Side-chain changes in a minibinder against a DUF7688 domain-containing protein

The target is a DUF7688 domain-containing protein from Bacteroidales.

Target sequence: MKTEIRQNGKVILSSTDDISIPMIFKNLCGKNFSGDEYRNYLRTVCRDIGVTTGAIEYYAYNVLIEKATIPEF

Starting binder: SRRNKALKLLKEMMGSKYDKMSEKEQEKALVDLIVDYAEIDLDKVKRFKENGKKEEAEEEKKKMLKFLKEEVKKTKDPKNKEKLKEQIKLHEAV

Here is the predicted structure of the unmutated complex.
């Protein structure tokens, strides 16, 4: 199963691994986390994969599954 | 494994805080992360069905149910077990 994180129409991250990308997507949304360690996580991961604050999308099999927002850090 | 990947991501998010948590706190954090993953997977199953990808929906549902049932067995705290069982019920219903 091909999964992707997209931002502004661009594929930022893709994988055939069925768990890593959806988990990264959820972690970027900040649902259950806050504080300085979480902000450092956001800063590190966003830099490494090339994504910025704002809207992101999760796709699987080229189907839009979910939209979310990366909070400011 | 899915569990090991989830644990790796959890440790990356929490940094040094993870090692300072009790085993009970560590279990709760892992289960909460798995529940977040299960919620997006539920949306995935629904979206696959809506887009005519019925075989993919059933395959994903089957994989997630197997994973959640295995995690229930490994989970010690009854409250954490109930969170996982709730996700199992939701996936069985979709």
């Amino acid at each position: 199963m091909k999964t992707e994180i997209r931002q502004n129409g661009k594929v930022i991250l893709s994988s055939t691994d069925d768990i890593s990308i959806p988990m990264i997507f959820k972690n970027l949304c900040g649902k259950n986390f806050s504080g300085d360690e979480y902000r450092n996580y956001l800063r590190t991961v966003c830099r490494d994969i090339g994504v910025t604050t704002g809207a992101i999308e999760y796709y699987a099999y080229n189907v839009l599954i979910e939209k979310a927002t990366i909070p400011e850090f | 494994s899915r569990r090991n990947k989830a644990l790796k991501l959890l440790k990356e998010m929490m940094g040094s805080k993870y090692d300072k948590m009790s085993e009970k706190e560590q279990e709760k954090a892992l289960v909460d992360l798995i529940v977040d993953y299960a919620e997006i997977d539920l949306d995935k199953v629904k979206r696959f069905k809506e887009n005519g990808k019925k075989e993919e929906a059933e395959e994903e549902k089957k994989k997630m149910l197997k994973f959640l049932k295995e995690e229930v067995k490994k989970t010690k705290d009854p409250k954490n077990k109930e969170k996982l069982k709730e996700q199992i019920k939701l996936h069985e219903a979709v």

Every structure and every effect on binding described here is computed, and none is measured.

Trial 1. We begin with D43→L/F48→L in the binder's helix 3, and the predicted effect is positive. D43 sits near the like charge of target E66, whereas leucine rests against target I65 and E66, plausibly relieving a repulsion. At 48, leucine keeps target Y61 and trades M1 and A60 for V63. We cannot divide the credit, and both mutations enter the current lead.

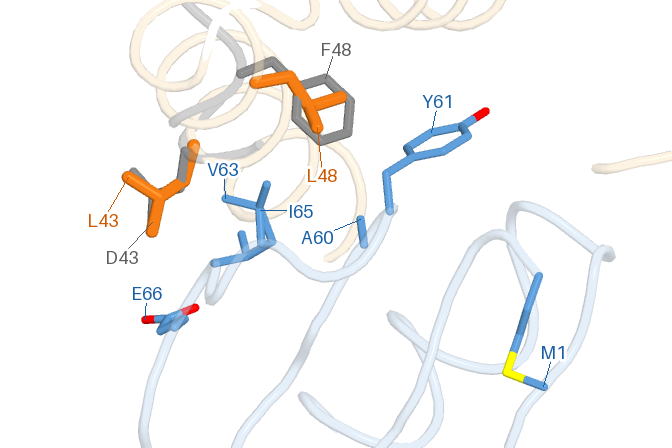
D43→L/F48→L near target Y61, V63, I65 and E66, with old side chains in gray, new ones in orange and target residues in blue. Throughout, dashed lines are the polar contacts of just the one model drawn; only those that persist from model to model count as bonds in the text.

Trial 2. E12→W/R47→Y is far inferior to the current lead by the score. Beforehand, E12 in helix 1 grazes target Y41, and R47 in helix 3 lies against target I65. With these aromatic replacements the binder cannot be placed reliably, so no new contacts explain the drop.

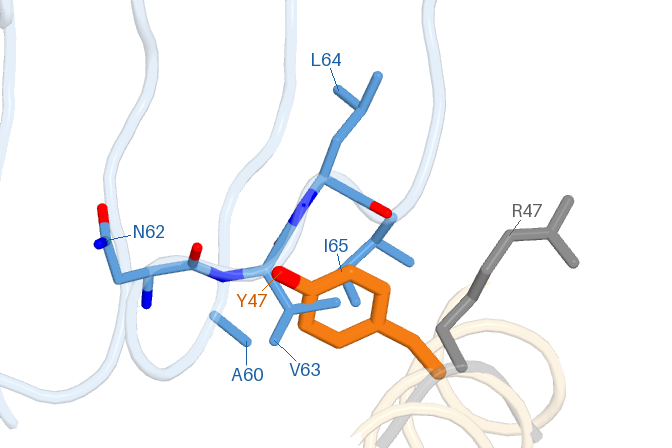
R47→Y, overlaid on the earlier design's pose, near target V63, L64 and I65.

Trial 3. With Y37→M in helix 3, the design is far less likely to bind, by the model. The tyrosine leans on target M23, while the methionine variant has no dependable pose. A flexible chain may be a poor substitute for the ring in this version of the binder.

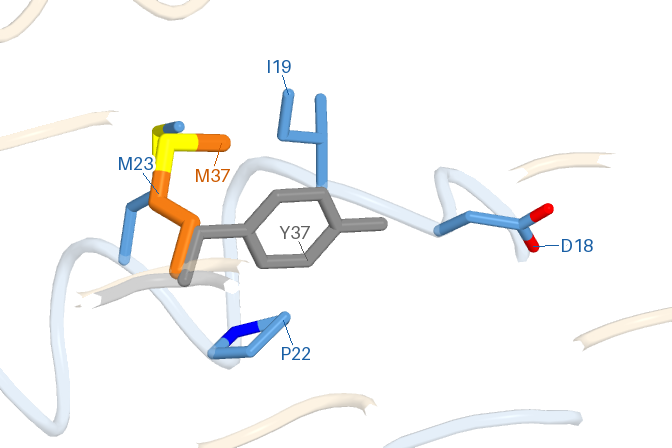
Y37→M, overlaid on the earlier design's pose, near target D18, I19, P22 and M23.

Trial 4. D41→Q, also in helix 3, is superior by the score. Aspartate has no steady partner, and glutamine only brushes target P22 and Y58. The benefit may be indirect: binder R2 and Y37 settle against target D18, and binder D36 gains a backbone hydrogen bond with target K26, although binder M13 leaves target Y41. Q41 joins the current lead.

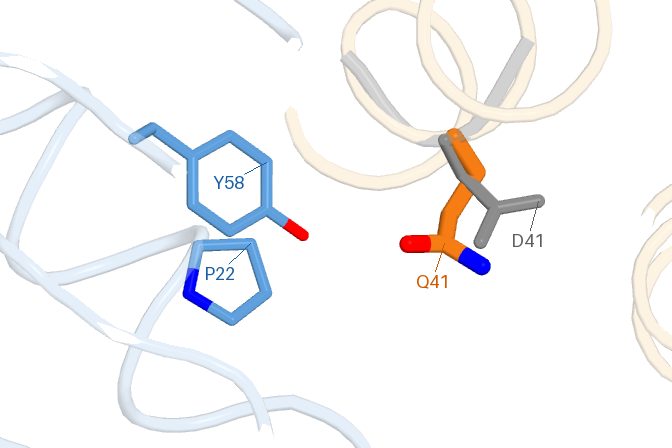
D41→Q beside target P22 and Y58.

Trial 5. For L48→W/E59→L, the predicted effect is negative. Tryptophan keeps target Y61 and V63, reaches M1 and A60, and hydrogen-bonds to the A60 backbone. In helix 4, position 59 loses its faint touch on target Y61. The contacts that binder R2, D36 and Y37 gained in trial 4 also vanish, so the bulky ring may fit locally at a cost elsewhere, though it is not tested alone.

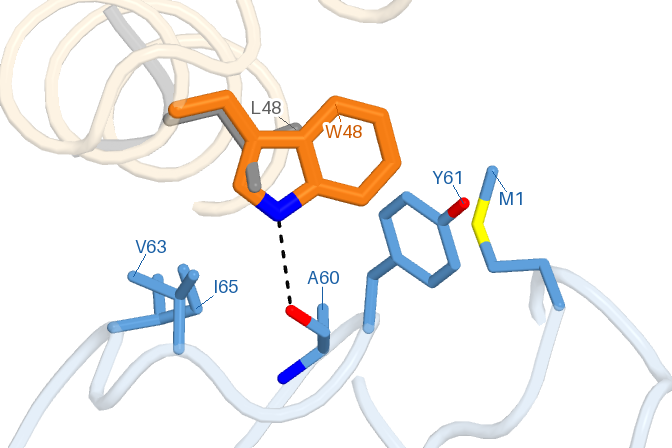
L48→W among target M1, A60, Y61 and V63.

Trial 6. K44→T/R47→K in helix 3 makes the design more likely to bind, by the model. Both positions stay against target I65, but 44 gives up target A60 and 47 loses a hydrogen bond to the I65 backbone. Binder E60 now reaches target M1. Perhaps smaller side chains let the helices seat better, though the contacts alone hardly explain the gain. We carry both mutations forward.

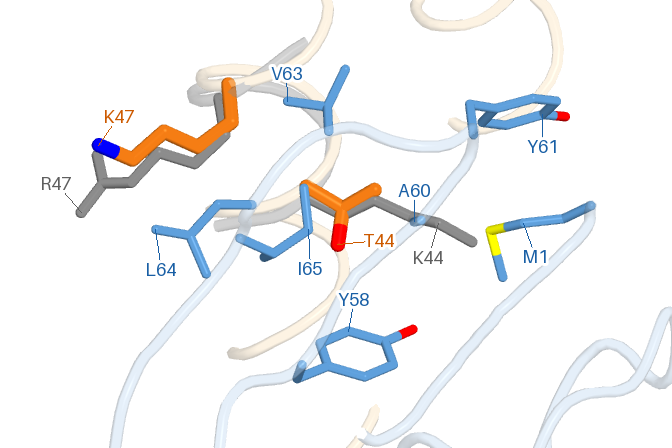
K44→T/R47→K near target M1, Y58, A60 and I65.

Trial 7. K17→L/Q41→D is about level with the current lead by the score. In helix 2, leucine replaces a salt bridge to target E37 with simple packing, while aspartate at 41 loosens the contact with target M1. Since this reverses trial 4 without evident cost, glutamine's advantage may depend on the surrounding sequence. Neither mutation is kept.

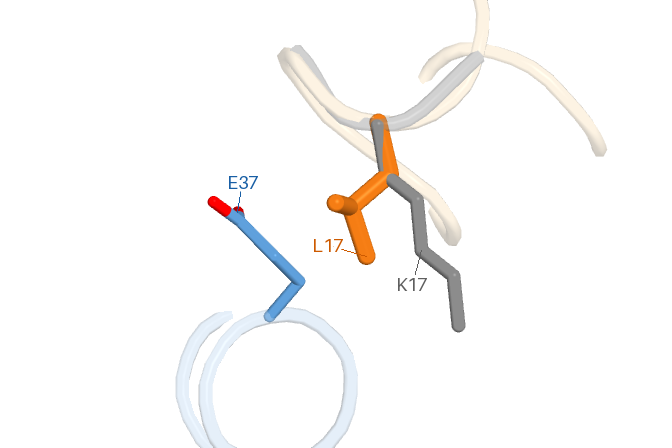
K17→L beside target E37, with the old binder overlaid on the new pose.

Trial 8. The predicted effect of L48→T is neutral. Leucine rests on target Y61 and V63, whereas the smaller threonine only skims them and I65. Binder K53 gains a hydrogen bond to the backbone of target Y61, which may offset the looser packing. Leucine stays.

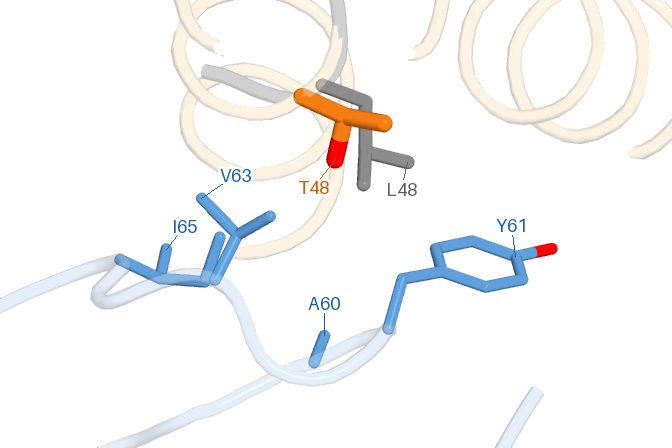
L48→T near target Y61, V63 and I65.

Trial 9. E60→I in helix 4 leaves the design about as likely to bind, by the model. Isoleucine keeps target M1 but loses glutamate's packing and hydrogen bond with target Y61. The salt bridge from binder K63 to target D18 goes too, suggesting that these polar links are dispensable. The current lead is unchanged.

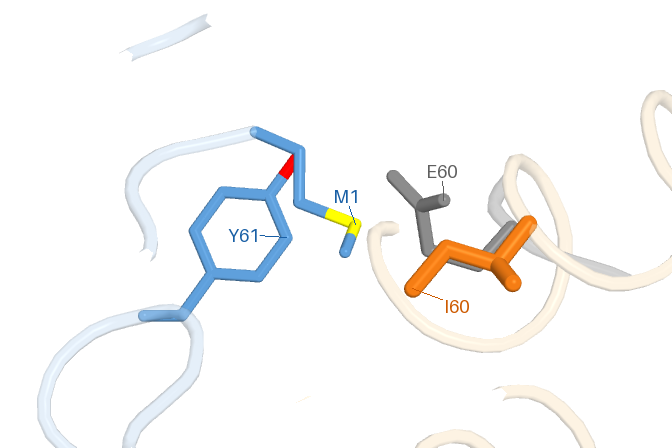
E60→I beside target M1 and Y61.

Trial 10. D36→Q/K63→H, in helices 3 and 4, is neither superior nor inferior by the score. Glutamine preserves the hydrogen bond to target N32 but loses the packing on K26 and K31 and the salt bridge to K31. Histidine drops the bridge to target D18. Neither charge pair appears essential, and we keep the current lead.

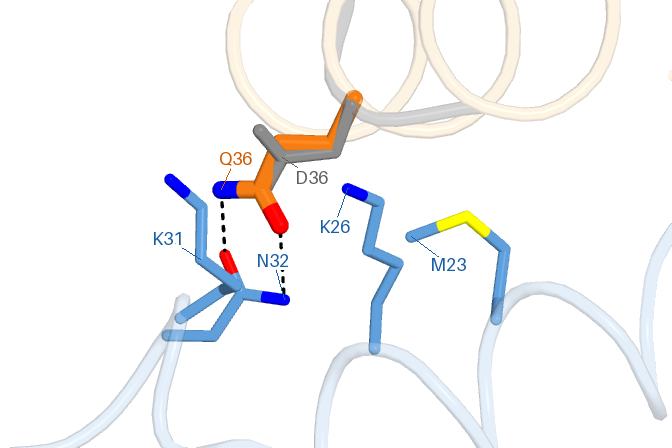
D36→Q near target K26, K31 and N32.

Trial 11. K47→W has essentially no predicted effect. Tryptophan lies on target I65 just as lysine does, while binder L43 loses that same partner and binder Y37 loses target M23. The extra bulk seems to bring no net benefit, and it is not adopted.

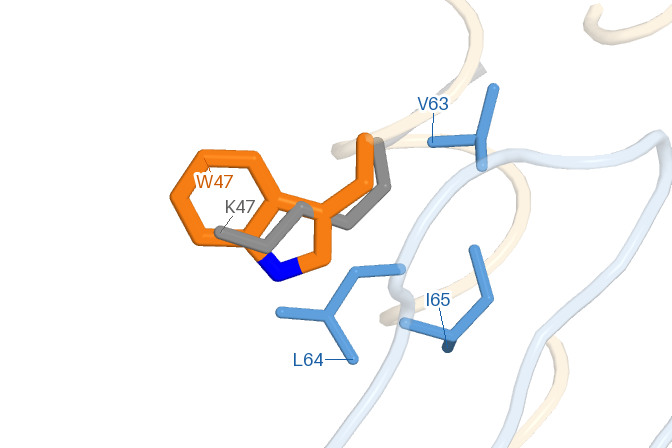
K47→W beside target V63, L64 and I65.

Trial 12. With R2→P/D36→N, binding is about equally likely, by the model. At the start of helix 1, proline gives up arginine's salt bridge to target D18 and just grazes I19. Asparagine at 36 retains target K26 and N32 but not K31. Again salt bridges look expendable, and the current lead stands.

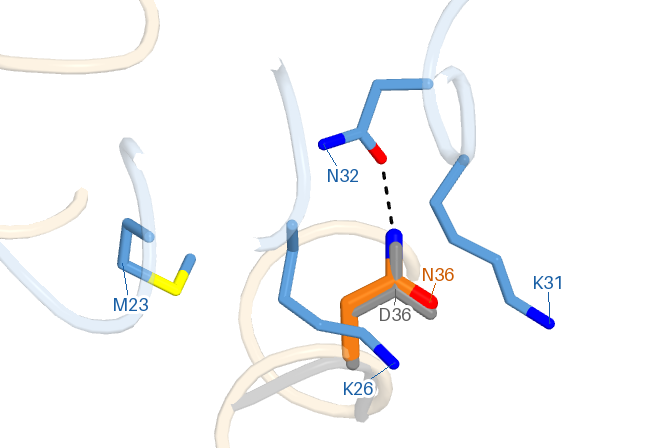
D36→N near target K26, K31 and N32.

Trial 13. E59→F roughly ties with the current lead by the score. Either side chain makes only glancing contact with target Y61, so this position probably lies too far toward the rim for a ring to help. Glutamate stays.

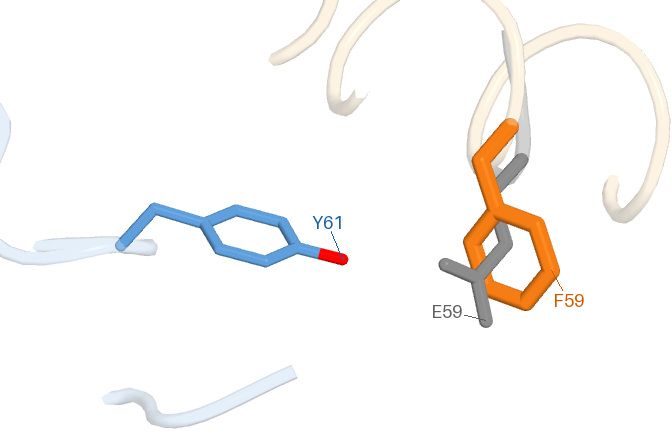
E59→F beside target Y61.

Trial 14. For K17→R, the predicted effect is neutral. Arginine keeps the positive charge but scarcely reaches target E37, with which lysine forms a salt bridge. As trial 7 also suggests, that bridge seems to contribute little. We retain lysine.

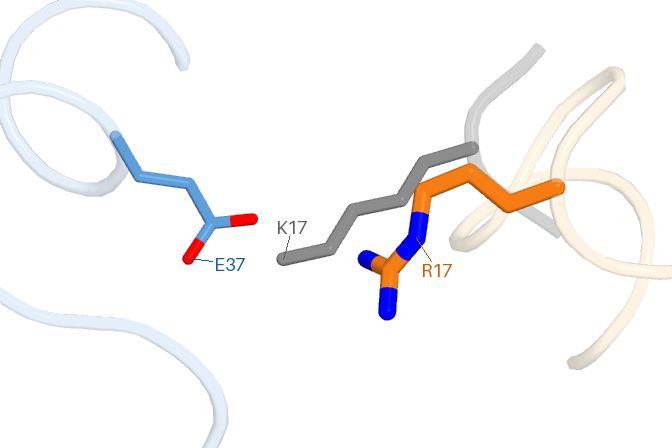
K17→R beside target E37.

Trial 15. Y37→V/T44→W has a strongly negative predicted effect. In the current lead, Y37 hydrogen-bonds to the backbone of target D18 and nestles against D18, I19, P22 and M23, while binder T44 meets target I65. The variant has no trustworthy pose. Losing a ring at 37 or crowding the interface at 44 could be responsible, and this trial cannot separate them.

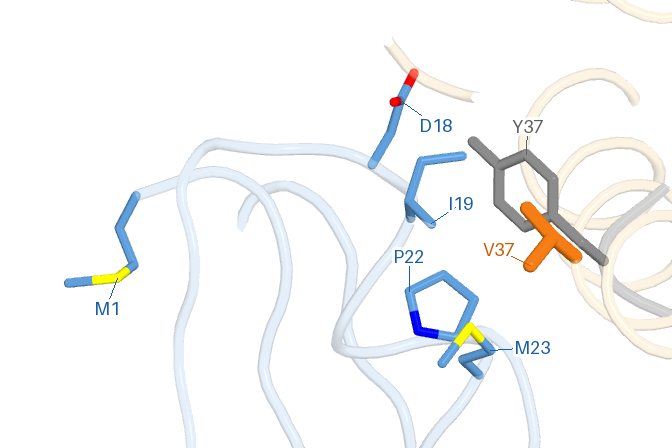
Y37→V near target D18, I19, P22 and M23.

Trial 16. Y37→D/E60→M is on a par with the current lead by the score. Aspartate at 37 holds only target M23, and methionine at 60 moves from target M1 and Y61 to D18. Helix 1 may compensate, since binder R2 now hydrogen-bonds to the backbone of target D18 and binder A6 meets target M23. Neither mutation is carried forward.

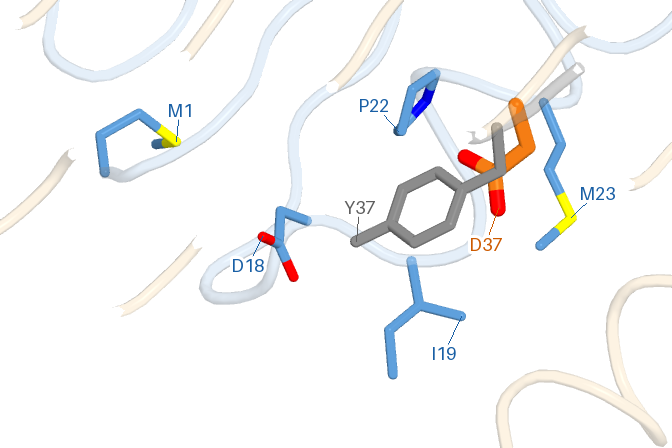
Y37→D near target D18, I19, P22 and M23.

Trial 17. Y37→V alone leaves the design no more or less likely to bind, by the model. Valine loses target D18 and P22 but maintains hydrophobic contact with I19 and M23, and binder L9 also reaches target I19. This points to T44→W, alone or in combination, as the problem in trial 15. The current lead keeps its tyrosine.

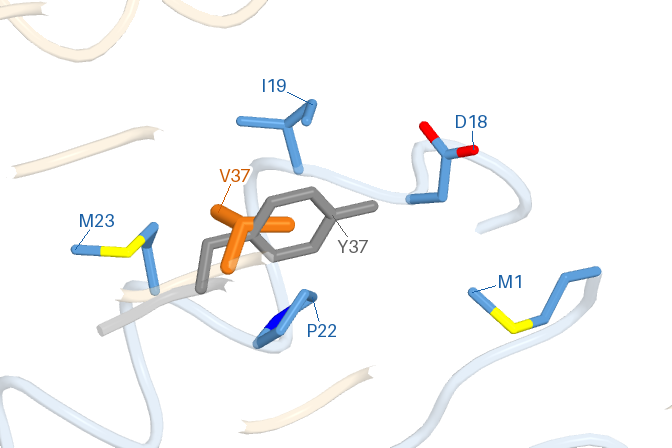
Y37→V beside target D18, I19, P22 and M23.

Trial 18. Y37→Q/E60→D is inferior by the score. Glutamine retains only target M23. Aspartate at 60 keeps target M1, loses Y61 and sits near the like charge of target D18, whose salt bridge to binder K63 disappears. Because similar losses are tolerated in trials 9 and 16, repulsion is a reasonable suspect, although neither mutation is isolated.

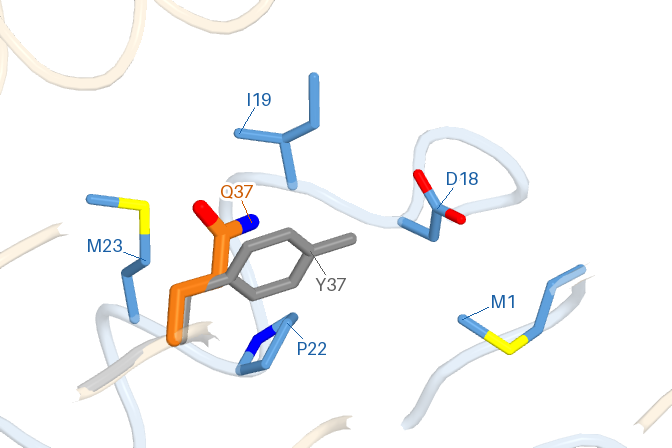
Y37→Q near target D18, I19, P22 and M23.

The best design overall is the one from trial 6, carrying D41→Q/D43→L/K44→T/R47→K/F48→L. It is far superior to the start by the score, and its interface is predicted with confidence.

Final binder: SRRNKALKLLKEMMGSKYDKMSEKEQEKALVDLIVDYAEIQLLTVKKLKENGKKEEAEEEKKKMLKFLKEEVKKTKDPKNKEKLKEQIKLHEAV

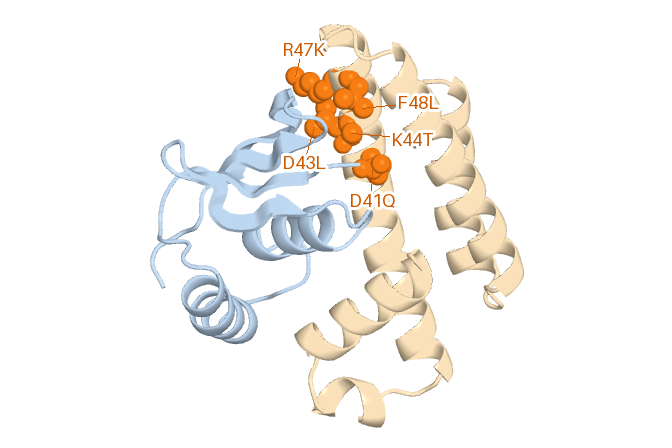
The whole final complex, with the target in pale blue, the binder in pale orange and side chains that differ from the start as orange spheres.

So what does this target want from a binder? The predictions favor an interface carried by helix 3. Binder I40, never varied here, lies against target P22, F25, K26 and Y58. Along the target's Y61, V63, I65 and E66, the favored binder combination is leucine at 43 and 48, a small threonine at 44 and lysine at 47, with threonine tolerated at 48 and tryptophan at 47. Neutral glutamine is favored at 41, though perhaps not in every setting.

At binder position 37, facing target I19 and M23, tyrosine is the safest predicted choice. Valine is tolerated in the final design, as is aspartate alongside M60, yet methionine fares very poorly in an earlier one, a difference the contacts do not explain. The salt bridges from binder positions 2, 17, 36 and 63 appear negotiable.

The predictions argue against aspartates that sit close to target E66 or D18, and against tryptophan at binder position 44 and possibly 48, although each of these warnings rests on paired mutations. On the whole, they favor modest side chains that fit without charge conflict over larger ones that simply touch more of the target.